# Shaping a minibinder against an actinomycete DUF1266 protein

The target, a DUF1266 domain containing protein from Actinomycetes: MSVEARFRADGLLEPDGRVRTTVAYDYGRAVNLARWGLSARYCAPAEAEQAIVYAGALSKSAYRSWEEFSASYALGRVLRFDGESYGPFYEQNVIAHRLLAESEGSPWRHIPWR

The starting design, a 68-residue minibinder: MEDYDAFVIPEPFKDEKGKVSYIIKASIAKEGKLALYEIGKENGKPYTEEEIREKFLEKMKEAEEALR

This is the structural model for those sequences.
Amino acid sequence: MSVEARFRADGLLEPDGRVRTTVAYDYGRAVNLARWGLSARYCAPAEAEQAIVYAGALSKSAYRSWEEFSASYALGRVLRFDGESYGPFYEQNVIAHRLLAESEGSPWRHIPWR
Amino acid sequence: MEDYDAFVIPEPFKDEKGKVSYIIKASIAKEGKLALYEIGKENGKPYTEEEIREKFLEKMKEAEEALR
């Protein structure tokens, strides 16, 4: 089963969805670095804000939806850290993705992708 | 609905006992203000799905107030 077929079966992708890039994973690492930098007082809030705005804008350019963005992040992790296995990390990511997609109050439902 | 800029992803993690769970990290920005929050494991115990749903509502309201 291909990665995309598995993701469709698990609800990470729409039936015609594709993940041709994992740049969401790189953008997530940049956002995490900004969060850490703010916490450690290496950057000002405005600098952290700028990083978050840029990562969001780049993500909107690369993906069509919260779901495709999140699937790309999950793939990036599978390829780089999980040895292309669908183990416990992947399983927990699938659960959390579903909760983000479905739950009332989720930021994905309150902040439109576009 | 909103003009927020946001980066919101789930991240799985492994605790010190080797159990894998997840944290949802939200980074939301508007007009020079930030709301950063995480929903997931507190007190060494993961939230149930119902608790996660309740936290979504609570944290979104707090974020909107912080970004006002």
């Amino acid at each position: 089963m291909s990665v995309e077929a598995r993701f469709r079966a698990d609800g990470l992708l729409e039936p015609d969805g594709r993940v041709r890039t994992t740049v969401a994973y790189d953008y997530g690492r940049a956002v995490n670095l900004a969060r850490w930098g703010l916490s450690a007082r290496y950057c000002a809030p405005a600098e952290a804000e700028q990083a978050i705005v840029y990562a969001g804008a780049l993500s909107k350019s690369a993906y069509r939806s919260w779901e495709e963005f999140s699937a790309s992040y999950a793939l990036g992790r599978v390829l780089r850290f999980d040895g292309e296995s669908y183990g416990p990390f992947y399983e927990q990511n699938v659960i959390a993705h579903r909760l983000l997609a479905e739950s009332e109050g989720s930021p994905w439902r309150h902040i439109p992708w576009r | 609905m909103e003009d927020y800029d946001a980066f919101v992803i789930p991240e799985p993690f492994k605790d010190e006992k080797g159990k894998v769970s997840y944290i949802i990290k939200a980074s939301i920005a508007k007009e020079g203000k930030l709301a950063l929050y995480e929903i997931g494991k507190e007190n060494g115990k993961p939230y149930t799905e119902e608790e996660i749903r309740e936290k979504f509502l609570e944290k979104m309201k707090e974020a909107e107030e912080a970004l006002r």

The site is mostly helical, and the binder meets it with three strands and a helix. The first strand runs across a largely hydrophobic target surface that includes Y27, V31, W66, F69 and Y73. The second returns past target F89, Q92 and A96, then joins the third at target R35 and I52. The binder's helix covers target L99 and L100 and the loop leading to P107. Every structure and binding outcome described here comes from computation, not measurement.

Each step alters the best design so far, called the reference, and its substitutions are kept only if the variant takes that place.

## The first strand

Step 1 is D5N+P10A+K30H, and predicted affinity is higher, so this becomes the reference. In the first strand, alanine keeps the proline's contact with target A96 but gives up L100, while N5 rests on target V53 as the aspartate does. Binder position 30 still only grazes target E49. Removing the proline ring may let the strand settle more comfortably, but the contacts do not single out a cause.

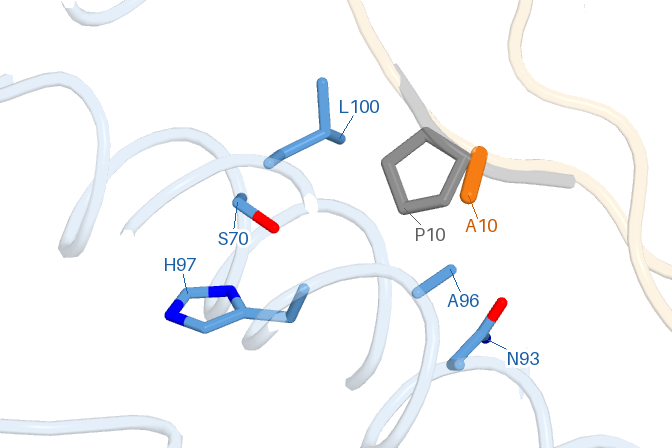
P10A, with the old side chain in gray, the new one in orange, and target residues including N93, A96 and L100 in blue. Here and below, any dashes link polar atoms that lie close in one sampled model; the text follows the consensus of the predictions, so the two can differ.

Step 2, M1H+P12F, gives far lower predicted affinity. In the reference, the terminal methionine lies against target H110 and I111, and P12 sits against target R77 and F89. The variant cannot be placed reliably, so its contacts are unknown. Phenylalanine may be too bulky for the proline's place, though losing the methionine could also matter.

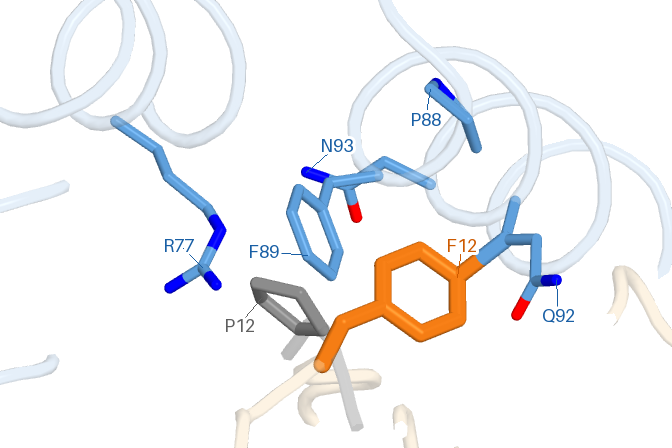
P12F beside target R77, P88, F89, Q92 and N93.

With V8M+E49Q in step 3, predicted affinity is much lower. Methionine still touches target W66, P107 and W108, but the strand's backbone hydrogen bond to W108 disappears. On the binder's helix, neutral glutamine loses the salt bridge to target R98 and hardly reaches L99. Either change could account for the drop.

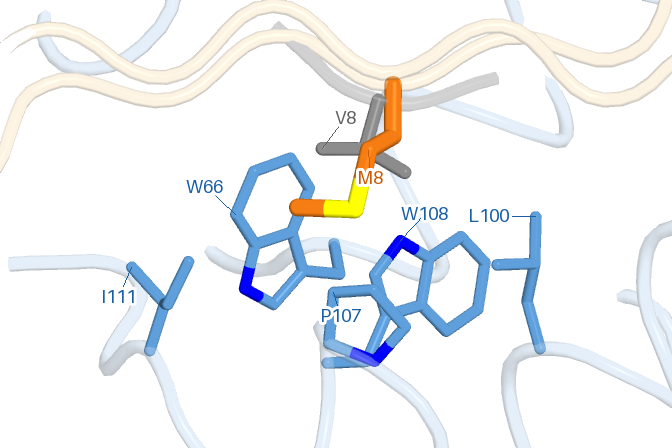
V8M among target W66, L100, P107, W108 and I111.

## The second strand and its neighbours

Step 4 brings V20F+K25W+L57N, and predicted affinity falls a long way. F20 meets the same target residues as valine, P88, F89 and Q92, while W25 lies against target N32 and R35, which lysine only brushes. On the helix, N57 loses leucine's contact with target E104. The contacts do not explain so large a loss, but they show that extra aromatic surface is no guarantee of improvement.

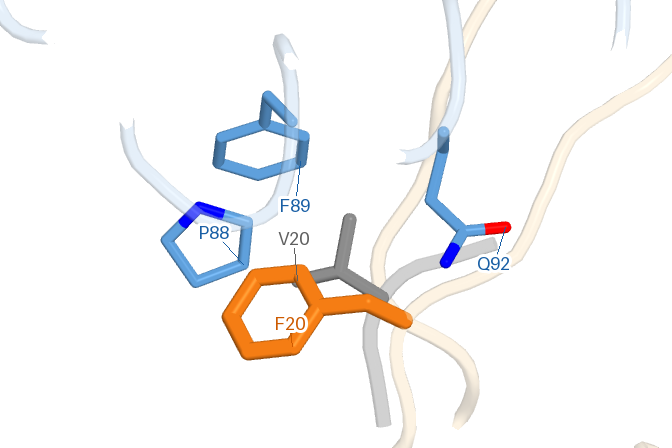
V20F with target P88, F89 and Q92.

For A6W+P12L+R53F, step 5, predicted affinity is far lower, and no dependable bound arrangement emerges. Removing R53 from the binder's helix takes a positive charge away from target R98, which ought to ease repulsion. However, tryptophan must fit where a methyl group meets target W66 and I111, and leucine replaces the rigid proline beside target R77 and F89. Crowding along the first strand is one plausible reading.

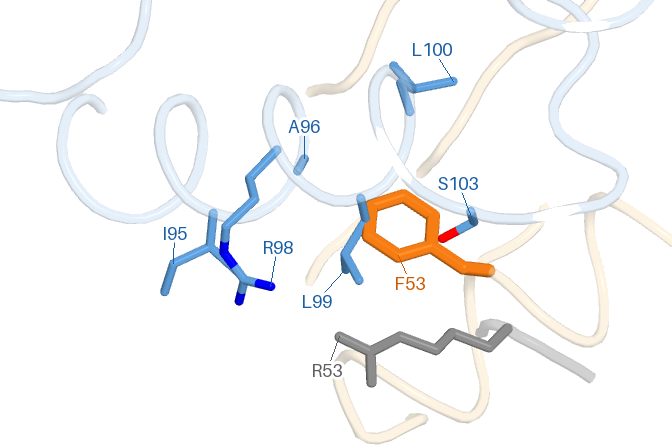
R53F, superimposed on the reference pose, near target R98, L99 and S103.

Step 6, A10E+Y22F+L34R, also leaves predicted affinity much lower. The variant's placement is uncertain, so only the old contacts can guide us. Charges replace nonpolar side chains at binder position 10, against target A96, and at position 34, against target P45 and E49. Burying them may cost more than removing the hydroxyl from Y22, which lies along target Q92, I95, A96 and L99.

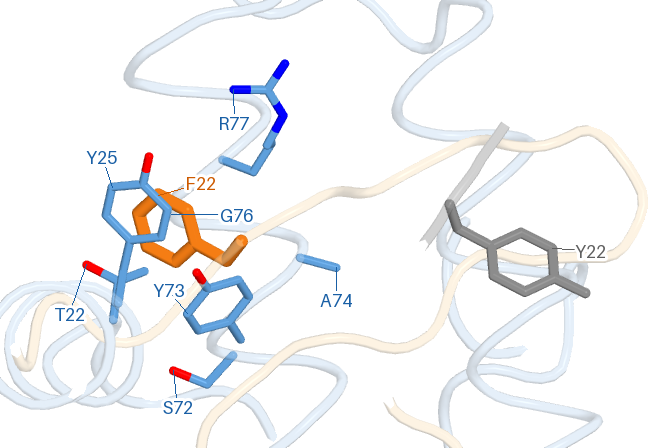
Y22F, superimposed on the reference pose, with target residues including Y25, Y73 and R77.

## The helix and the edges of the sheet

In step 7, V20R+F56H+M60L sharply lowers predicted affinity. The reference's F56 reaches from the helix to target L99, L100, S103, G105, S106 and P107. The smaller, more polar histidine keeps the serines and glycine but loses the leucines and proline. R20 also loses target Q92, and L60 loses target G105. The missing hydrophobic packing at position 56 is a likely contributor, though it is not isolated.

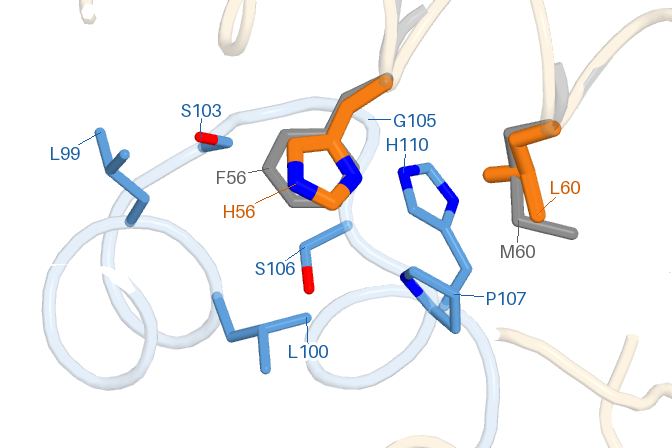
F56H+M60L with target residues including L99, L100, P107 and H110.

Step 8 is N5D+F56D, for which predicted affinity is far lower and the bound position unresolved. D5 merely restores the starting residue beside target V53. Suspicion therefore falls on D56, which puts a short, charged side chain where an aromatic ring covers target L99, L100 and P107.

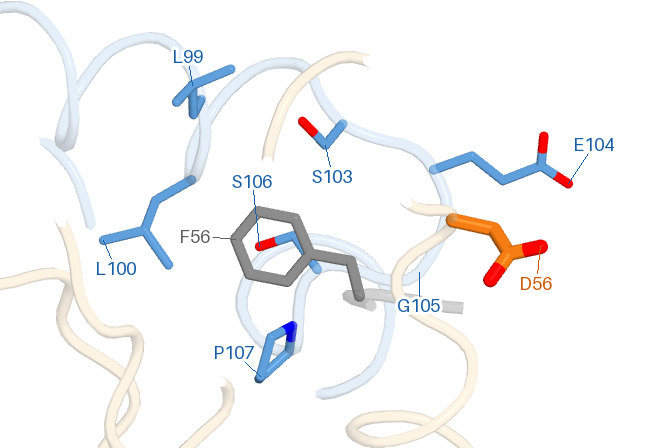
F56D, superimposed on the reference pose, beside target L99, L100 and S103 through P107.

N5V+K25Q+Y37K, step 9, yields much lower predicted affinity, again without a trustworthy model of the complex. In the reference, N5 touches target V53, K25 skims target N32 and R35, and Y37 skims target R35 and P107. These modest contacts explain little. Lysine in the third strand might repel target R35, or the tyrosine might support the binder's own fold.

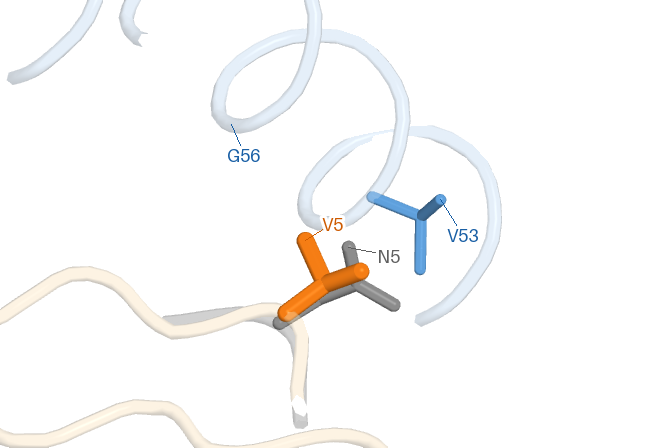
N5V next to target V53 and G56.

## The target surface from A96 to I111

Step 10 combines S21N+I24L+G32H, and predicted affinity is lower. In the second strand, L24 adds target A96 to the existing L100 contact, and N21 stays at the fringe of target Q92. H32 preserves its loop's backbone hydrogen bond to target E49. Elsewhere, binder V8 gains target L100 but loses its backbone bond to W108, so the substitutions may nudge the first strand out of position.

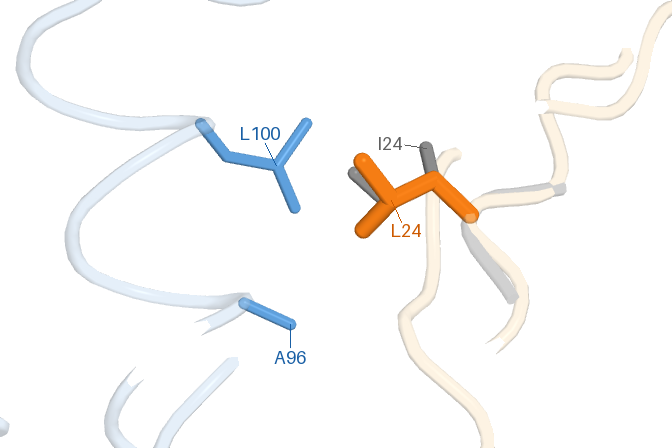
I24L with target A96 and L100.

After A6M+K33Y in step 11, predicted affinity is far lower, and the binder finds no convincing seat. K33, in the third strand, has only a glancing contact with target E49, whereas A6 lies directly against target W66 and I111. As with tryptophan earlier, the inference is that position 6 has little room for a larger side chain.

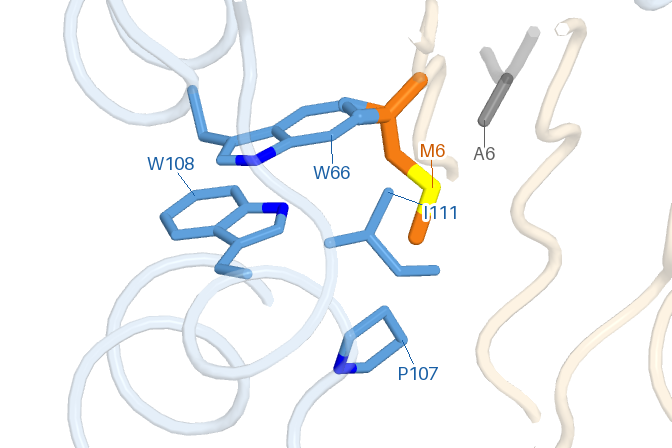
A6M beside target W66, P107, W108 and I111.

Step 12, A10P+F56Y, takes predicted affinity much lower. The restored proline touches target A96, H97 and L100. Tyrosine retains target S106 and P107 but loses L99, L100, S103 and G105, and binder E49 loses its salt bridge to target R98. The added hydroxyl may displace the helix, although reversing P10A could contribute too.

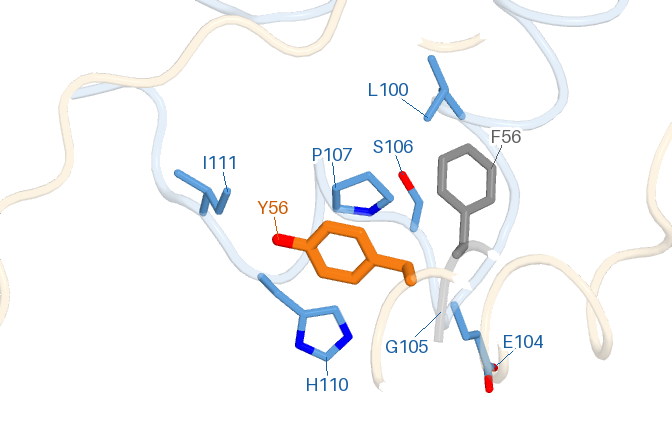
F56Y with target residues including L100, G105, S106 and P107.

Step 13, Y22P+A29T, takes predicted affinity higher, and both second-strand substitutions enter the reference. Proline keeps target Q92, I95 and A96 while releasing L99. Threonine, a good strand residue, settles against target E49 and I52, which alanine scarcely reaches. Binder P12 gains target Q92 and N93, and binder I24 regains target A96, although binder E38 loses its salt bridge to target R35. The sheet may be seating more closely, through either substitution or both.

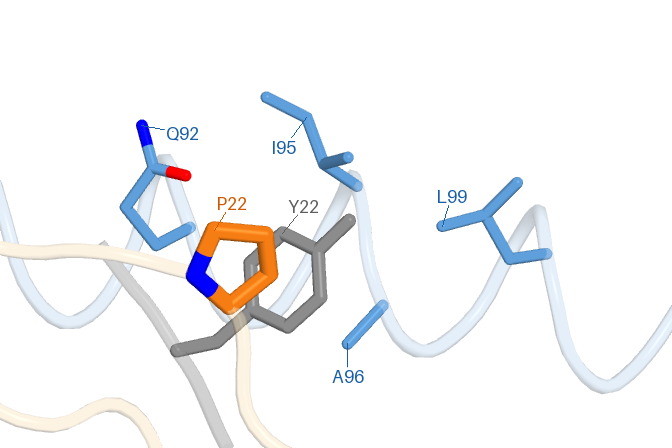
Y22P alongside target Q92, I95, A96 and L99.

## The hydrophobic patches and their rim

With F7M+P22Y+L57S in step 14, predicted affinity is lower. Methionine occupies much of the phenylalanine's site, keeping target Y27, V31, A55 and F69 and trading G28 for G56. Y22 recovers target L99, while S57 retains only a faint contact with target G105. A flexible chain may fill the site at position 7 less well than a ring, but the return of tyrosine is another candidate.

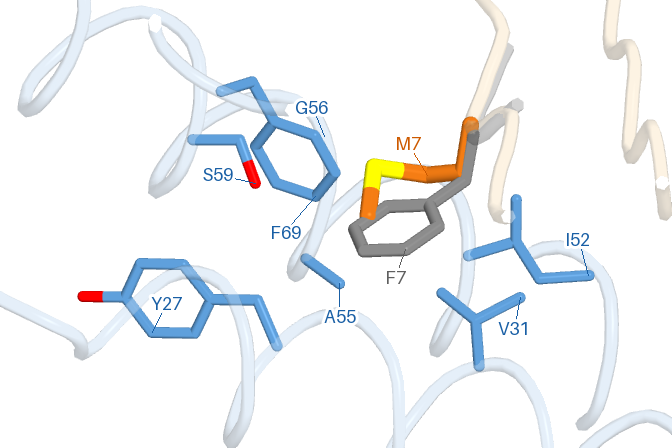
F7M among target residues including Y27, V31, A55, G56 and F69.

Step 15 makes E49D+I52L in the binder's helix, and predicted affinity comes out lower. Leucine preserves the contact with target L99. Aspartate, a methylene shorter than glutamate, holds no steady contact, losing both the salt bridge to target R98 and the packing against I95 and L99. Together with E49Q earlier, this suggests that the position needs reach as well as charge.

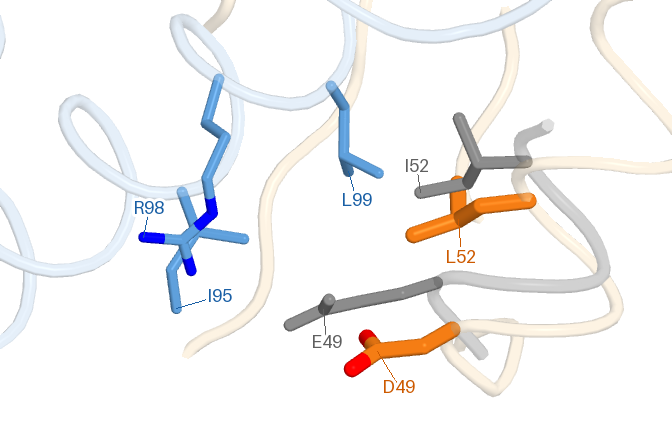
Binder E49D+I52L opposite target I95, R98 and L99.

For step 16, A6I+I52F, predicted affinity is far lower. I6 still meets target W66 and I111, and binder F52 adds target A96 to L99. However, binder M1 loses target H110 and I111, and binder F7 exchanges target Y27 for G56. Extra bulk at position 6 may shift the start of the strand, although the larger helix residue cannot be ruled out.

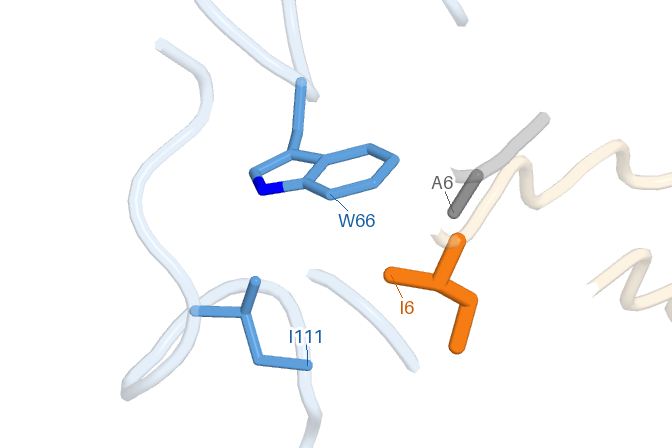
A6I against target W66 and I111.

Step 17 is K14I+Y37F+L57I, and predicted affinity is higher, making this the reference. I14 offers target F89 a wholly nonpolar partner in place of lysine. F37 keeps the backbone hydrogen bond to target R35, which needs no hydroxyl, and I57 eases away from target G105. Along the first strand, N5 gains a hydrogen bond to target K60, I9 reaches target G28, and the A10 backbone bonds to target R77, while some packing against target W108, N93 and I52 is lost. A better seated strand could explain the gain, but no single substitution can claim it.

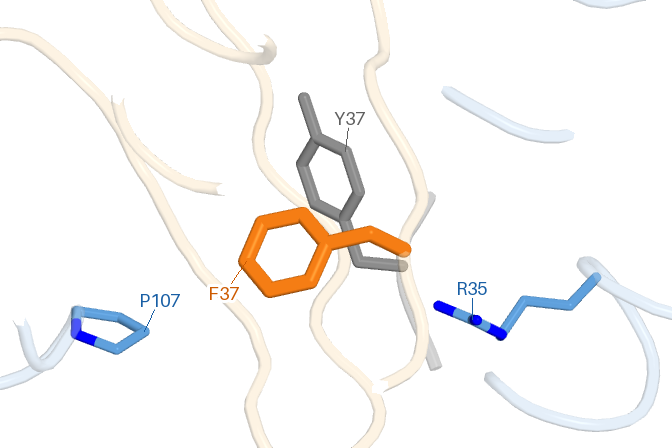
Y37F near target R35 and P107.

## The interface as a whole

The best design comes from step 17 and carries D5N+P10A+K14I+Y22P+A29T+K30H+Y37F+L57I. Its predicted affinity is far higher than the starting design's, and its interface is modelled with confidence.

Its sequence: MEDYNAFVIAEPFIDEKGKVSPIIKASITHEGKLALFEIGKENGKPYTEEEIREKFIEKMKEAEEALR

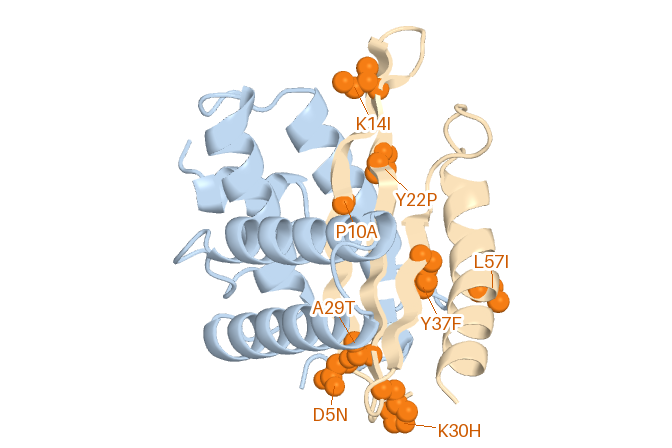
The whole final complex, with the target in pale blue, the binder in pale orange, and side chains that differ from the start as orange spheres.

Because substitutions always arrive in groups, preferences at single positions remain inferences. The predictions favor a close-fitting first strand: a small residue at position 6 against target W66 and I111, phenylalanine at 7 among target Y27, V31 and F69, and branched hydrophobics at 8 and 9. Alanine at 10, proline at 12 and a nonpolar residue at 14 continue that surface. Polar contacts secure it, from binder N5 to target K60 and from binder E11 to target Y73 and R77.

Across the rest of the sheet, they favor valine, proline, isoleucine and threonine at binder positions 20, 22, 24 and 29, with the backbone at 26 and 37 bonded to target R35. On the helix, they favor phenylalanine at 56 over target L99, L100 and P107, and glutamate at 49 to reach target R98. The changes to avoid, according to these predictions, are added bulk at binder positions 6, 12 and 20, a polar group at 56, and a shorter or uncharged side chain at 49.